The target is a DUF2147 domain-containing protein from Gammaproteobacteria, and the sequence shown may be just one domain of it.

Target sequence: MPKKLLLLSLLSWITSDFALAGTYEWTSAYTQGVEEHLVDDGNGNELNISCPDYDAGPVTAYAGIRGKQYSSDKGDGFDVIVDGTTYSNPFFTDCHACGANFPGFWAALRKANNLQISAEGKTVKLPTKNLKKVLLPYSDKQNICRSAW

Starting design, a 67-residue minibinder: QEYFSEKTVREIRQVLKMIDNTKDPALAEELIRLGKEEFEEAGGRVSEYDRDPEKFRRLLEELLSEQ

Folding the sequences together gives this model.
Amino acid sequence: MPKKLLLLSLLSWITSDFALAGTYEWTSAYTQGVEEHLVDDGNGNELNISCPDYDAGPVTAYAGIRGKQYSSDKGDGFDVIVDGTTYSNPFFTDCHACGANFPGFWAALRKANNLQISAEGKTVKLPTKNLKKVLLPYSDKQNICRSAW
Amino acid sequence: QEYFSEKTVREIRQVLKMIDNTKDPALAEELIRLGKEEFEEAGGRVSEYDRDPEKFRRLLEELLSEQ
Repeated sequence: MPKKLLLLSLLSWITSDFALAGTYEWTSAYTQGVEEHLVDDGNGNELNISCPDYDAGPVTAYAGIRGKQYSSDKGDGFDVIVDGTTYSNPFFTDCHACGANFPGFWAALRKANNLQISAEGKTVKLPTKNLKKVLLPYSDKQNICRSAW
Repeated sequence: QEYFSEKTVREIRQVLKMIDNTKDPALAEELIRLGKEEFEEAGGRVSEYDRDPEKFRRLLEELLSEQ
């Protein structure tokens, strides 16, 4: 009898710290005028798309790649590879040329079967489950994820 | 002496990266067209430019090196 009681006490110690599991699917949140669309695999790989309402600015994003963070508006940002097509830092739309392909990128992203992100020579794969449900078509009147141009 | 803002440098670098990575000639032509209009005000005088992405890339690199 005494040895089985020790095993039960070890199990109770483990339960509170398992918030490290990723979402493994795309989800959305809305906080203080910013709509977020995000996915996280629990291994330091994530993509968070931030869409301010109509008055607050253009879409931005940050990526986690093997635990390191990259922002679309800092340095070289990060690339997105959608079904083998590379989009160079596509969430940086702050100049007319920079944003020229954003509607085409968004359309491809919504339909992604194979989604990867890349920065500093590192490339990781992200889950695509639920992606079509959380990202509206670019031209949809309810879509607030807009290029600056 | 002419300074590009940090934002303008990032914009130029972004456009160069887009030109380097695109396989679509129509997008490359559009990037050249928009870049001529946008970056002329960034302290570079861009002469009339044909539709050669390699020549435009070198022009943008020259503009960045002048900082």

The target's site combines loops bearing Asp73, Asp76, Ser88, Asn89, Phe92, Asp94 and Cys95, strand residues Asp79 and Thr86, and a helical patch of His96, Ala97 and Cys98. The binder's first helix lies across the loops and reaches Asp79, while its second rests against the helical patch.

Both the structures and the effects on binding come from computational prediction, not from measurement. Each candidate is made by editing the best binder so far, the parent, and is compared with it.

## Candidate 1

V15I + L31M is predicted to weaken binding greatly. In the parent, Val15 on the first helix and Leu31 on the second both rest against the target's Ala97. The candidate cannot be placed reliably on the target, so its contacts are unknown. Both edits keep hydrophobic character, which suggests that shape matters around this small alanine.

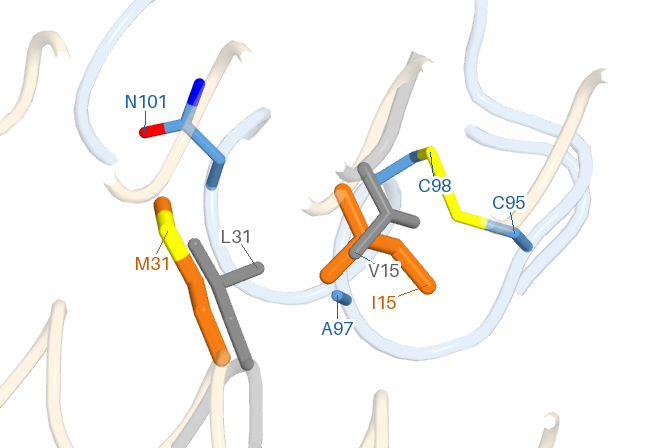
V15I + L31M near the target's Cys95, Ala97, Cys98 and Asn101, with old side chains in gray, new ones in orange and target residues in blue. Throughout, dashed lines are the polar contacts of just the one model drawn; the discussion ignores those that don't recur across predictions.

## Candidate 2

With R13Q + N21I, the modelled interface deteriorates sharply, leaving no dependable pose. The binder's Arg13 forms a salt bridge with the target's Asp76, and its Asn21 hydrogen-bonds to the target's Ser88. Glutamine lacks the charge for the former and isoleucine the polar group for the latter, so either loss may contribute.

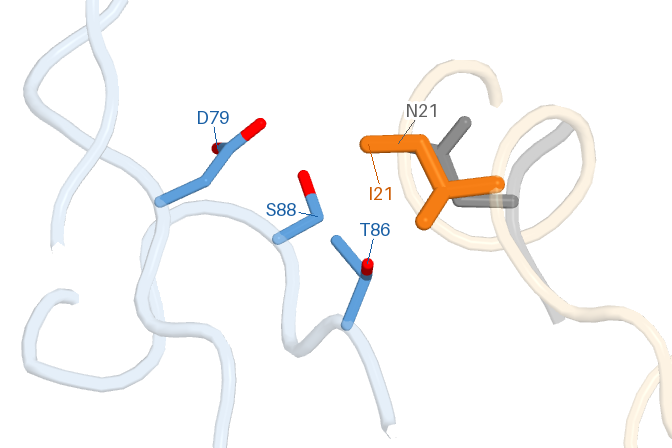
N21I beside the target's Asp79, Thr86 and Ser88.

## Candidate 3

Q14M + E38R makes a far poorer predicted binder, with an uncertain placement. The parent's Gln14 hydrogen-bonds to the target's Asn89 and the backbone of Ser88, which methionine cannot mimic. Its Glu38 accepts hydrogen bonds from the target backbone at His96 and Ala97, a role that arginine, a donor, is ill suited to fill.

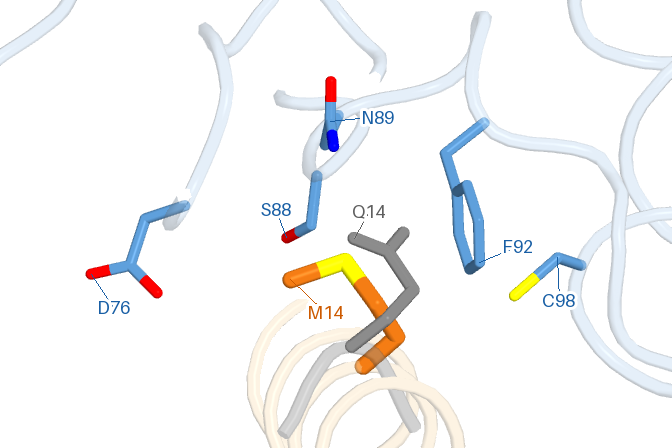
Q14M among the target's Ser88, Asn89, Phe92 and Cys98.

## Candidate 4

R10Y + L34V is predicted to weaken binding severely. The parent's Arg10 hydrogen-bonds to the target's Asp73 backbone and lies against Phe92, while its Leu34 covers the target's His96 and Ala97. No reliable pose emerges. Tyrosine gives up a positive charge near an acidic loop, and valine may be too short to replace leucine.

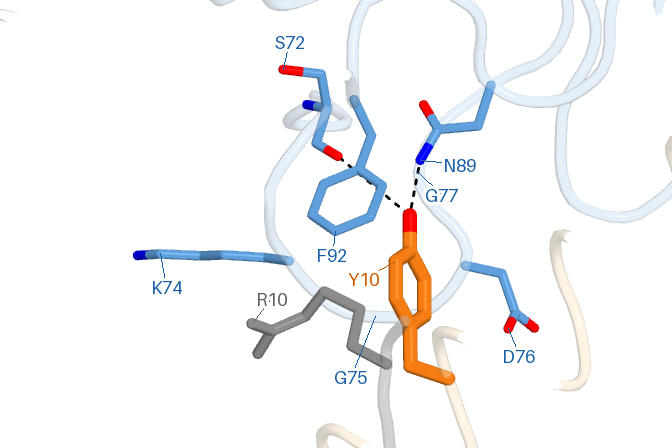
R10Y near the target's Gly75, Asp76, Asn89 and Phe92.

## Candidate 5

The modelled interface deteriorates heavily under R10F + L27V, again without a trustworthy pose. Phenylalanine cannot make the hydrogen bond from the binder's Arg10 to the target's Asp73, and valine shortens Leu27, which touches the target's Asn101. An aromatic ring might seem a natural partner for the target's Phe92, but neither candidate with one at position 10 supports that idea.

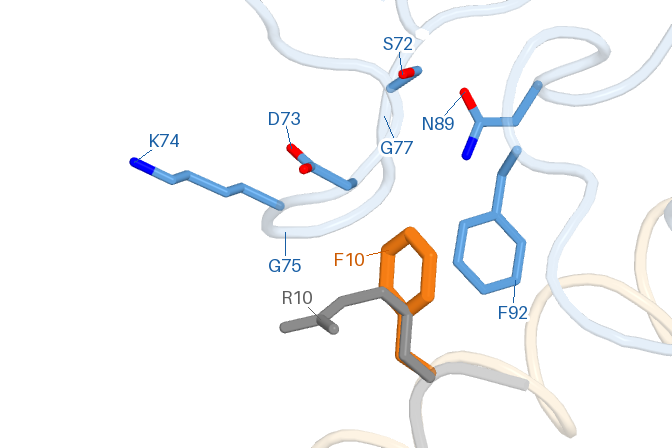
R10F near the target's Asp73, Gly75 and Phe92.

## Candidate 6

K7H + E11K yields a much poorer predicted binder. The parent's Lys7 only grazes the target's Asp94, whereas its Glu11 lies against the target's Phe92, Cys95 and Cys98. A lysine near Asp94 looks electrostatically reasonable, and with the candidate's pose unresolved, the contacts do not explain the result.

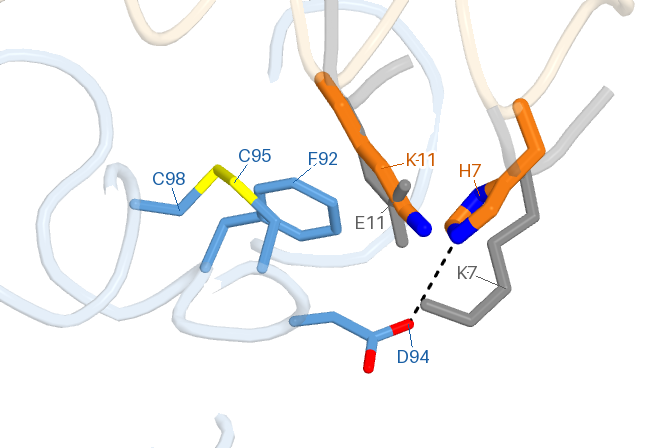
K7H + E11K beside the target's Phe92, Asp94, Cys95 and Cys98.

## Candidate 7

E11R + N21R + E38D is predicted to strengthen binding. The binder's Arg11 keeps contact with the target's Phe92 and Cys95 and adds a salt bridge and a backbone hydrogen bond to Asp94. Arg21 trades the hydrogen bond to the target's Ser88 for a salt bridge with Asp79 and contact with Thr86. The shorter Asp38 retains the bonds to the target backbone at His96 and Ala97 and gains one to the His96 side chain.

The binder's Leu27 loses touch with the target's Asn101. Better charge matching is a plausible reason for the gain, though no edit can be credited alone. All three carry forward into the new parent.

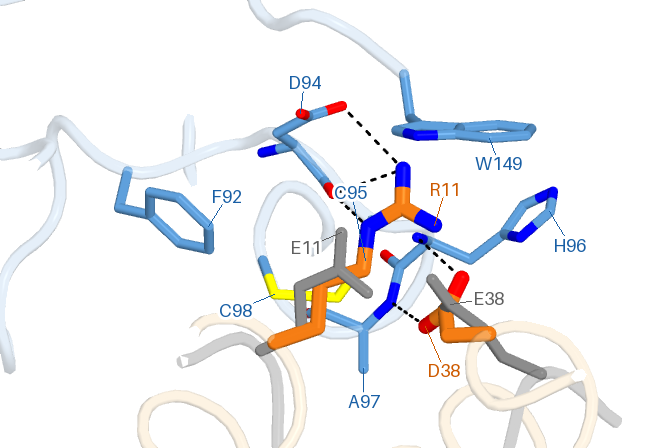
E11R + E38D with the target's Phe92, Asp94, Cys95, His96 and Ala97.

## Candidate 8

K7R + V15M + L34K is a poorer predicted binder. The binder's Arg7 preserves the salt bridge Lys7 now makes with the target's Asp94. Met15 presses closer to the target's Cys95 and Ala97, and Lys34 adds Ala100 to leucine's contacts with His96 and Ala97. More contact need not help: placing a charge against these alanines may cost more than it returns.

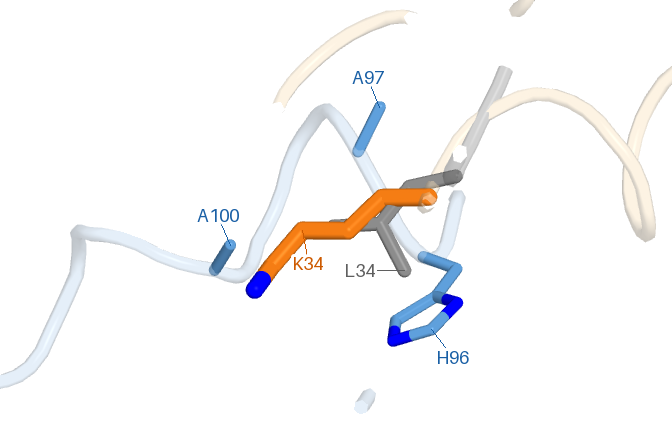
L34K against the target's His96, Ala97 and Ala100.

## Candidate 9

R10K + R11Y + R13Y is predicted to weaken binding drastically, and no credible pose remains. The replaced arginines on the binder's first helix engage the target's Asp73 backbone, Asp94 and Asp76, respectively. Only the lysine retains a positive charge, so the helix probably complements these acidic loops less well.

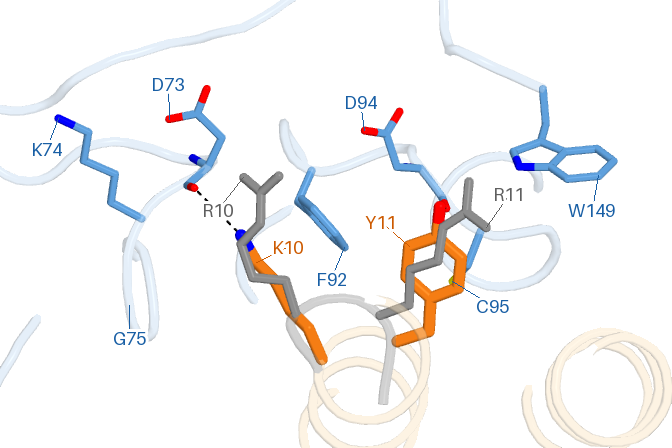
R10K + R11Y near the target's Asp73, Phe92, Asp94 and Cys95.

## Candidate 10

With E37I + E40R, the modelled interface improves. On the binder's second helix, position 37 only brushes the target's His96 before and after, and position 40 makes no lasting contact. Elsewhere, the binder's Arg11 gains contact with the target's Cys98 and Leu27 with Asn101, while Arg13 loses its salt bridge to Asp76.

Direct contacts do not explain the gain, although shedding negative charge may suit an acidic site. Both edits are kept, and this candidate becomes the parent.

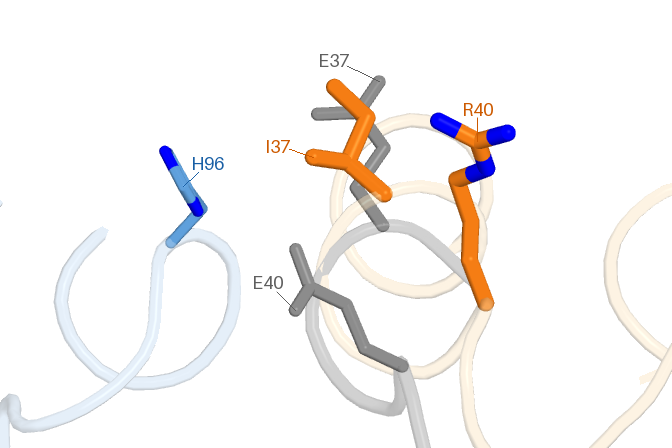
E37I + E40R shown with the target's His96.

## Candidate 11

K7W + R10T + L34A is a far poorer predicted binder. The binder's Trp7 touches the target's Phe92 and hydrogen-bonds to Asp94, but gives up lysine's salt bridge. Thr10 still meets the target's Phe92, and Ala34 still meets His96 and Ala97, though these smaller side chains probably cover them less well. The binder's Arg21 also loses a hydrogen bond it makes to the target's Ser88 in the parent.

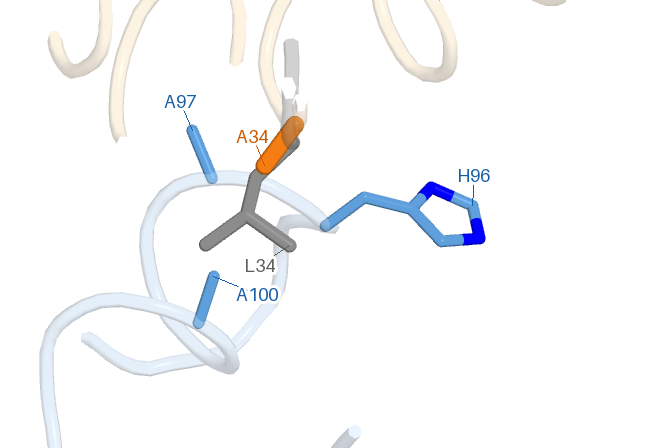
L34A near the target's His96, Ala97 and Ala100, with the old binder laid onto the new pose.

## Candidate 12

Under R11M + V15A, the modelled interface deteriorates greatly. The binder's Met11 touches only the target's Cys95, forfeiting arginine's bonds to Asp94 and its packing against Phe92 and Cys98. Ala15 scarcely reaches the target's Ala97, which valine contacts. The loss of both polar bonds and packing plausibly explains the result.

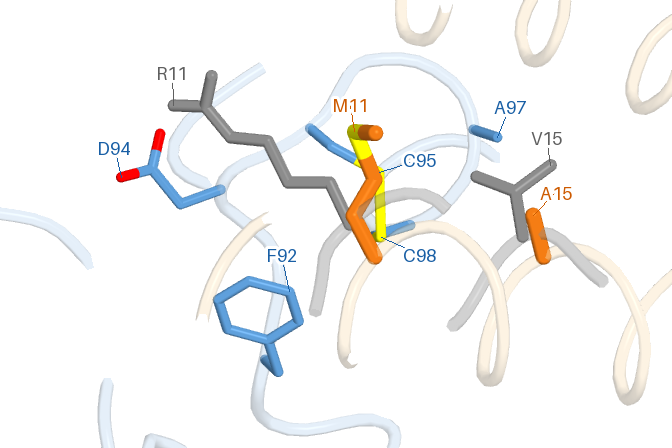
R11M + V15A beside the target's Phe92, Asp94, Cys95, Ala97 and Cys98.

## Candidate 13

L27T + G35M + D38M is predicted to weaken binding sharply, with no convincing placement. Methionine cannot reproduce the hydrogen bonds from the binder's Asp38 to the target's His96 and Ala97. The binder's Gly35 lies just beside that alanine, so a long side chain may crowd it, while Thr27 replaces a leucine touching the target's Asn101.

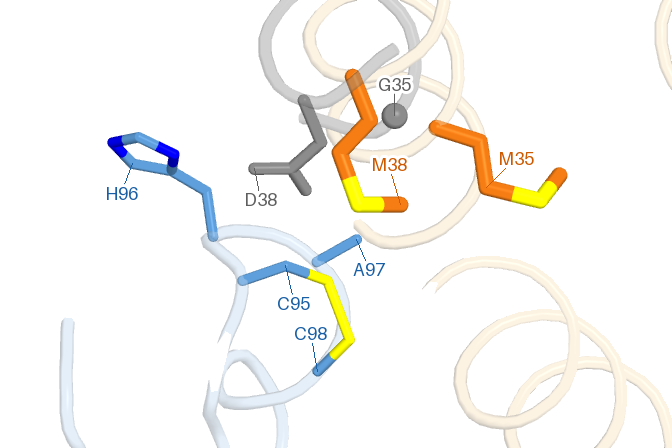
G35M + D38M near the target's Cys95, His96 and Ala97, with the candidate laid onto the parent's pose.

## Candidate 14

L34M + G35V + D38E produces a much poorer predicted binder whose pose is uncertain. All three edits face the target's His96 or Ala97. Glu38 makes backbone hydrogen bonds there in the starting design, so it is not inherently incompatible. Combining it with a reshaped position 34 and added bulk at 35 may spoil a close fit.

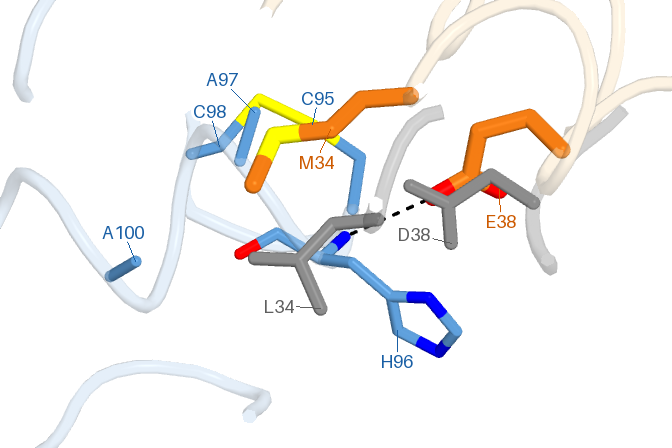
L34M + D38E by the target's Cys95, His96, Ala97 and Ala100.

## Candidate 15

The modelled interface deteriorates severely with R21Y + L34I, and the binder finds no reliable position. The parent's Arg21 touches the target's Thr86 and hydrogen-bonds to Ser88, an arrangement a rigid ring may struggle to copy. Ile34 matches leucine's size but branches nearer the backbone, which could alter packing against the target's His96 and Ala97.

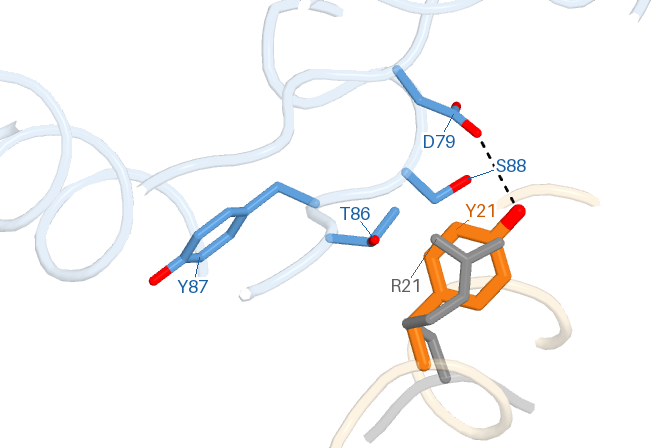
R21Y beside the target's Asp79, Thr86, Tyr87 and Ser88.

## Candidate 16

R11K + L34D is predicted to weaken binding greatly, again leaving the pose unresolved. Lysine keeps the charge of the binder's Arg11 but lacks the broad guanidinium group that can engage both the side chain and backbone of the target's Asp94. Aspartate puts a charge where Leu34 covers the target's His96 and Ala97. Either edit could be responsible.

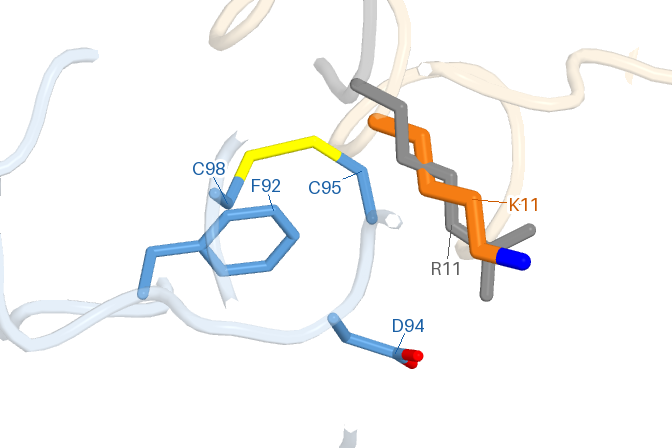
R11K near the target's Phe92, Asp94, Cys95 and Cys98.

## Candidate 17

R21Q + A28R is a better predicted binder. The binder's Gln21 gives up arginine's contact with the target's Thr86 but hydrogen-bonds to both Asp79 and Ser88, as suits an amide that can donate and accept. Position 28 makes no sustained contact before or after.

Elsewhere, the binder's Lys17 regains a salt bridge with the target's Asp79, Gln14 regains a hydrogen bond to Asn89, and Glu41 gains one to His96. Some packing by the binder's Arg11, Val15 and Leu27 is lost. The richer polar network may account for the gain, and both edits pass to the new parent.

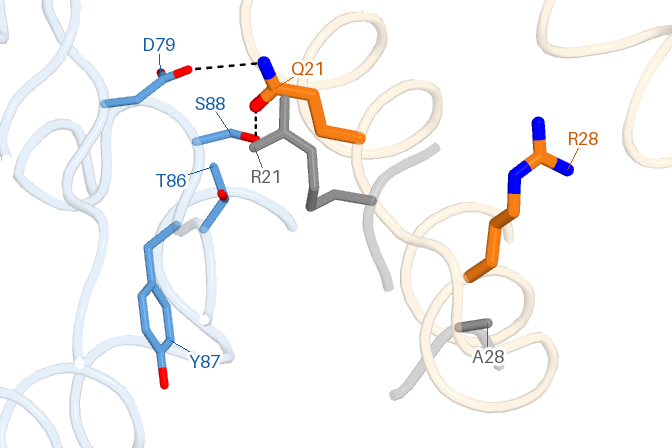
R21Q + A28R shown with the target's Asp79, Thr86, Tyr87 and Ser88.

## Candidate 18

With L34Y + D38E, the modelled interface deteriorates sharply. The binder's Tyr34 still meets the target's His96 and Ala97, but Glu38 lacks aspartate's contact with Cys95 and its bond to the Ala97 backbone. The binder's Gln14 and Met18 also lose the target's Cys98, suggesting that the larger side chains push the binder off this patch.

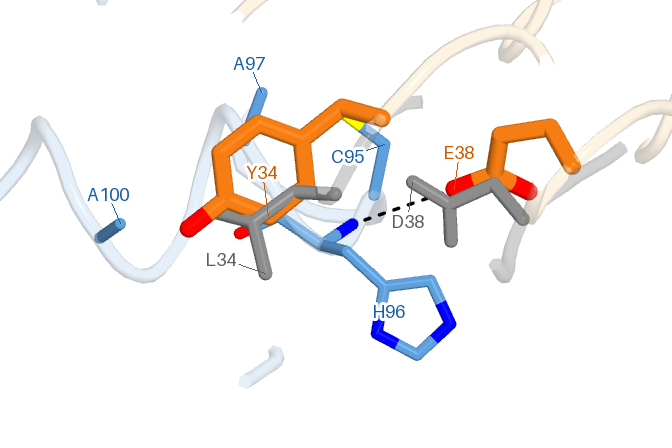
L34Y + D38E against the target's Cys95, His96, Ala97 and Ala100.

## Candidate 19

Q21R + L27R leaves predicted binding essentially unchanged. The binder's Arg21 forms a salt bridge with the target's Asp79, touches Thr86 and keeps the bond to Ser88, while Arg27 merely grazes Asn101. However, the binder's Lys17 loses its contacts with Asp79 and Ser88, and Gln14 loses a bond to Asn89. Gains and losses may cancel, and the parent is retained.

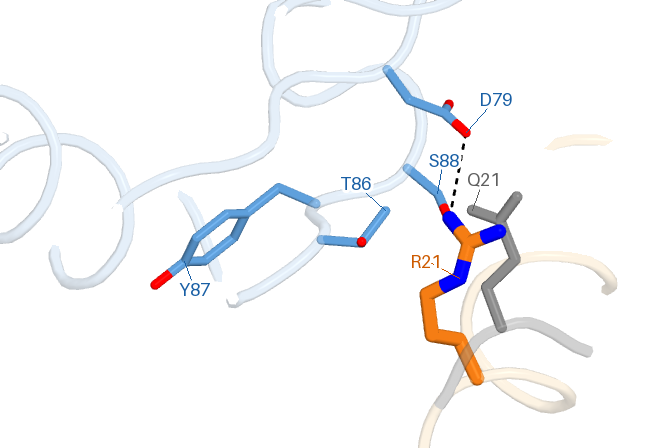
Q21R beside the target's Asp79, Thr86, Tyr87 and Ser88.

## What the target favors

The best design is candidate 17, a far better predicted binder than the start, with a confidently modelled interface. It carries E11R + N21Q + A28R + E37I + E38D + E40R.

Final sequence: QEYFSEKTVRRIRQVLKMIDQTKDPALREELIRLGKIDFREAGGRVSEYDRDPEKFRRLLEELLSEQ

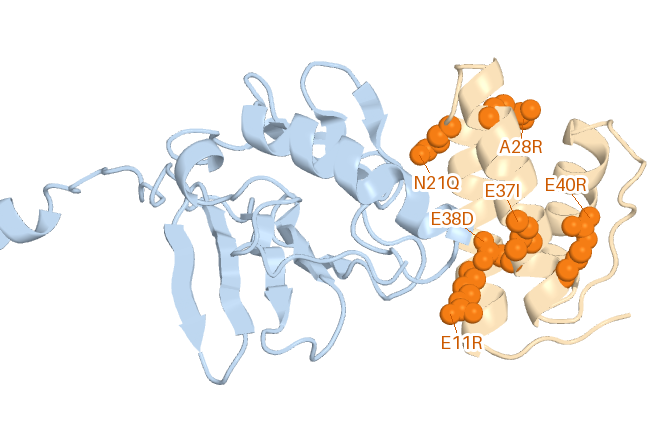
The final complex, with the target in pale blue, the binder in pale orange and side chains that differ from the start as orange spheres.

On the binder's first helix, the predictions favor positive and polar side chains facing the target's acidic surface: Arg10 at Asp73 and Phe92, Arg11 at Asp94, and Lys17 at Asp76 and Asp79. The binder's Gln14 supplies hydrogen bonds to the target's Ser88 and Asn89. Position 21 suits a flexible polar residue, glutamine or arginine, that can reach the target's Asp79 and Ser88.

At the target's helical patch, they favor a close fit, with the binder's Met18 against Ala97 and Cys98 and its Leu34 over His96 and Ala97. The binder's short, acidic Asp38 accepts backbone hydrogen bonds there, and its Glu41 bonds to His96. Ile37, Arg40 and Arg28 accompany predicted gains without firm contacts of their own.

The predictions argue against replacing Arg10, Arg11 or Leu34, adding bulk at Gly35, or putting hydrophobic side chains at the binder's hydrogen-bonding positions 14, 21 and 38. Because every candidate combines edits, these preferences are inferred from patterns and are not isolated effects.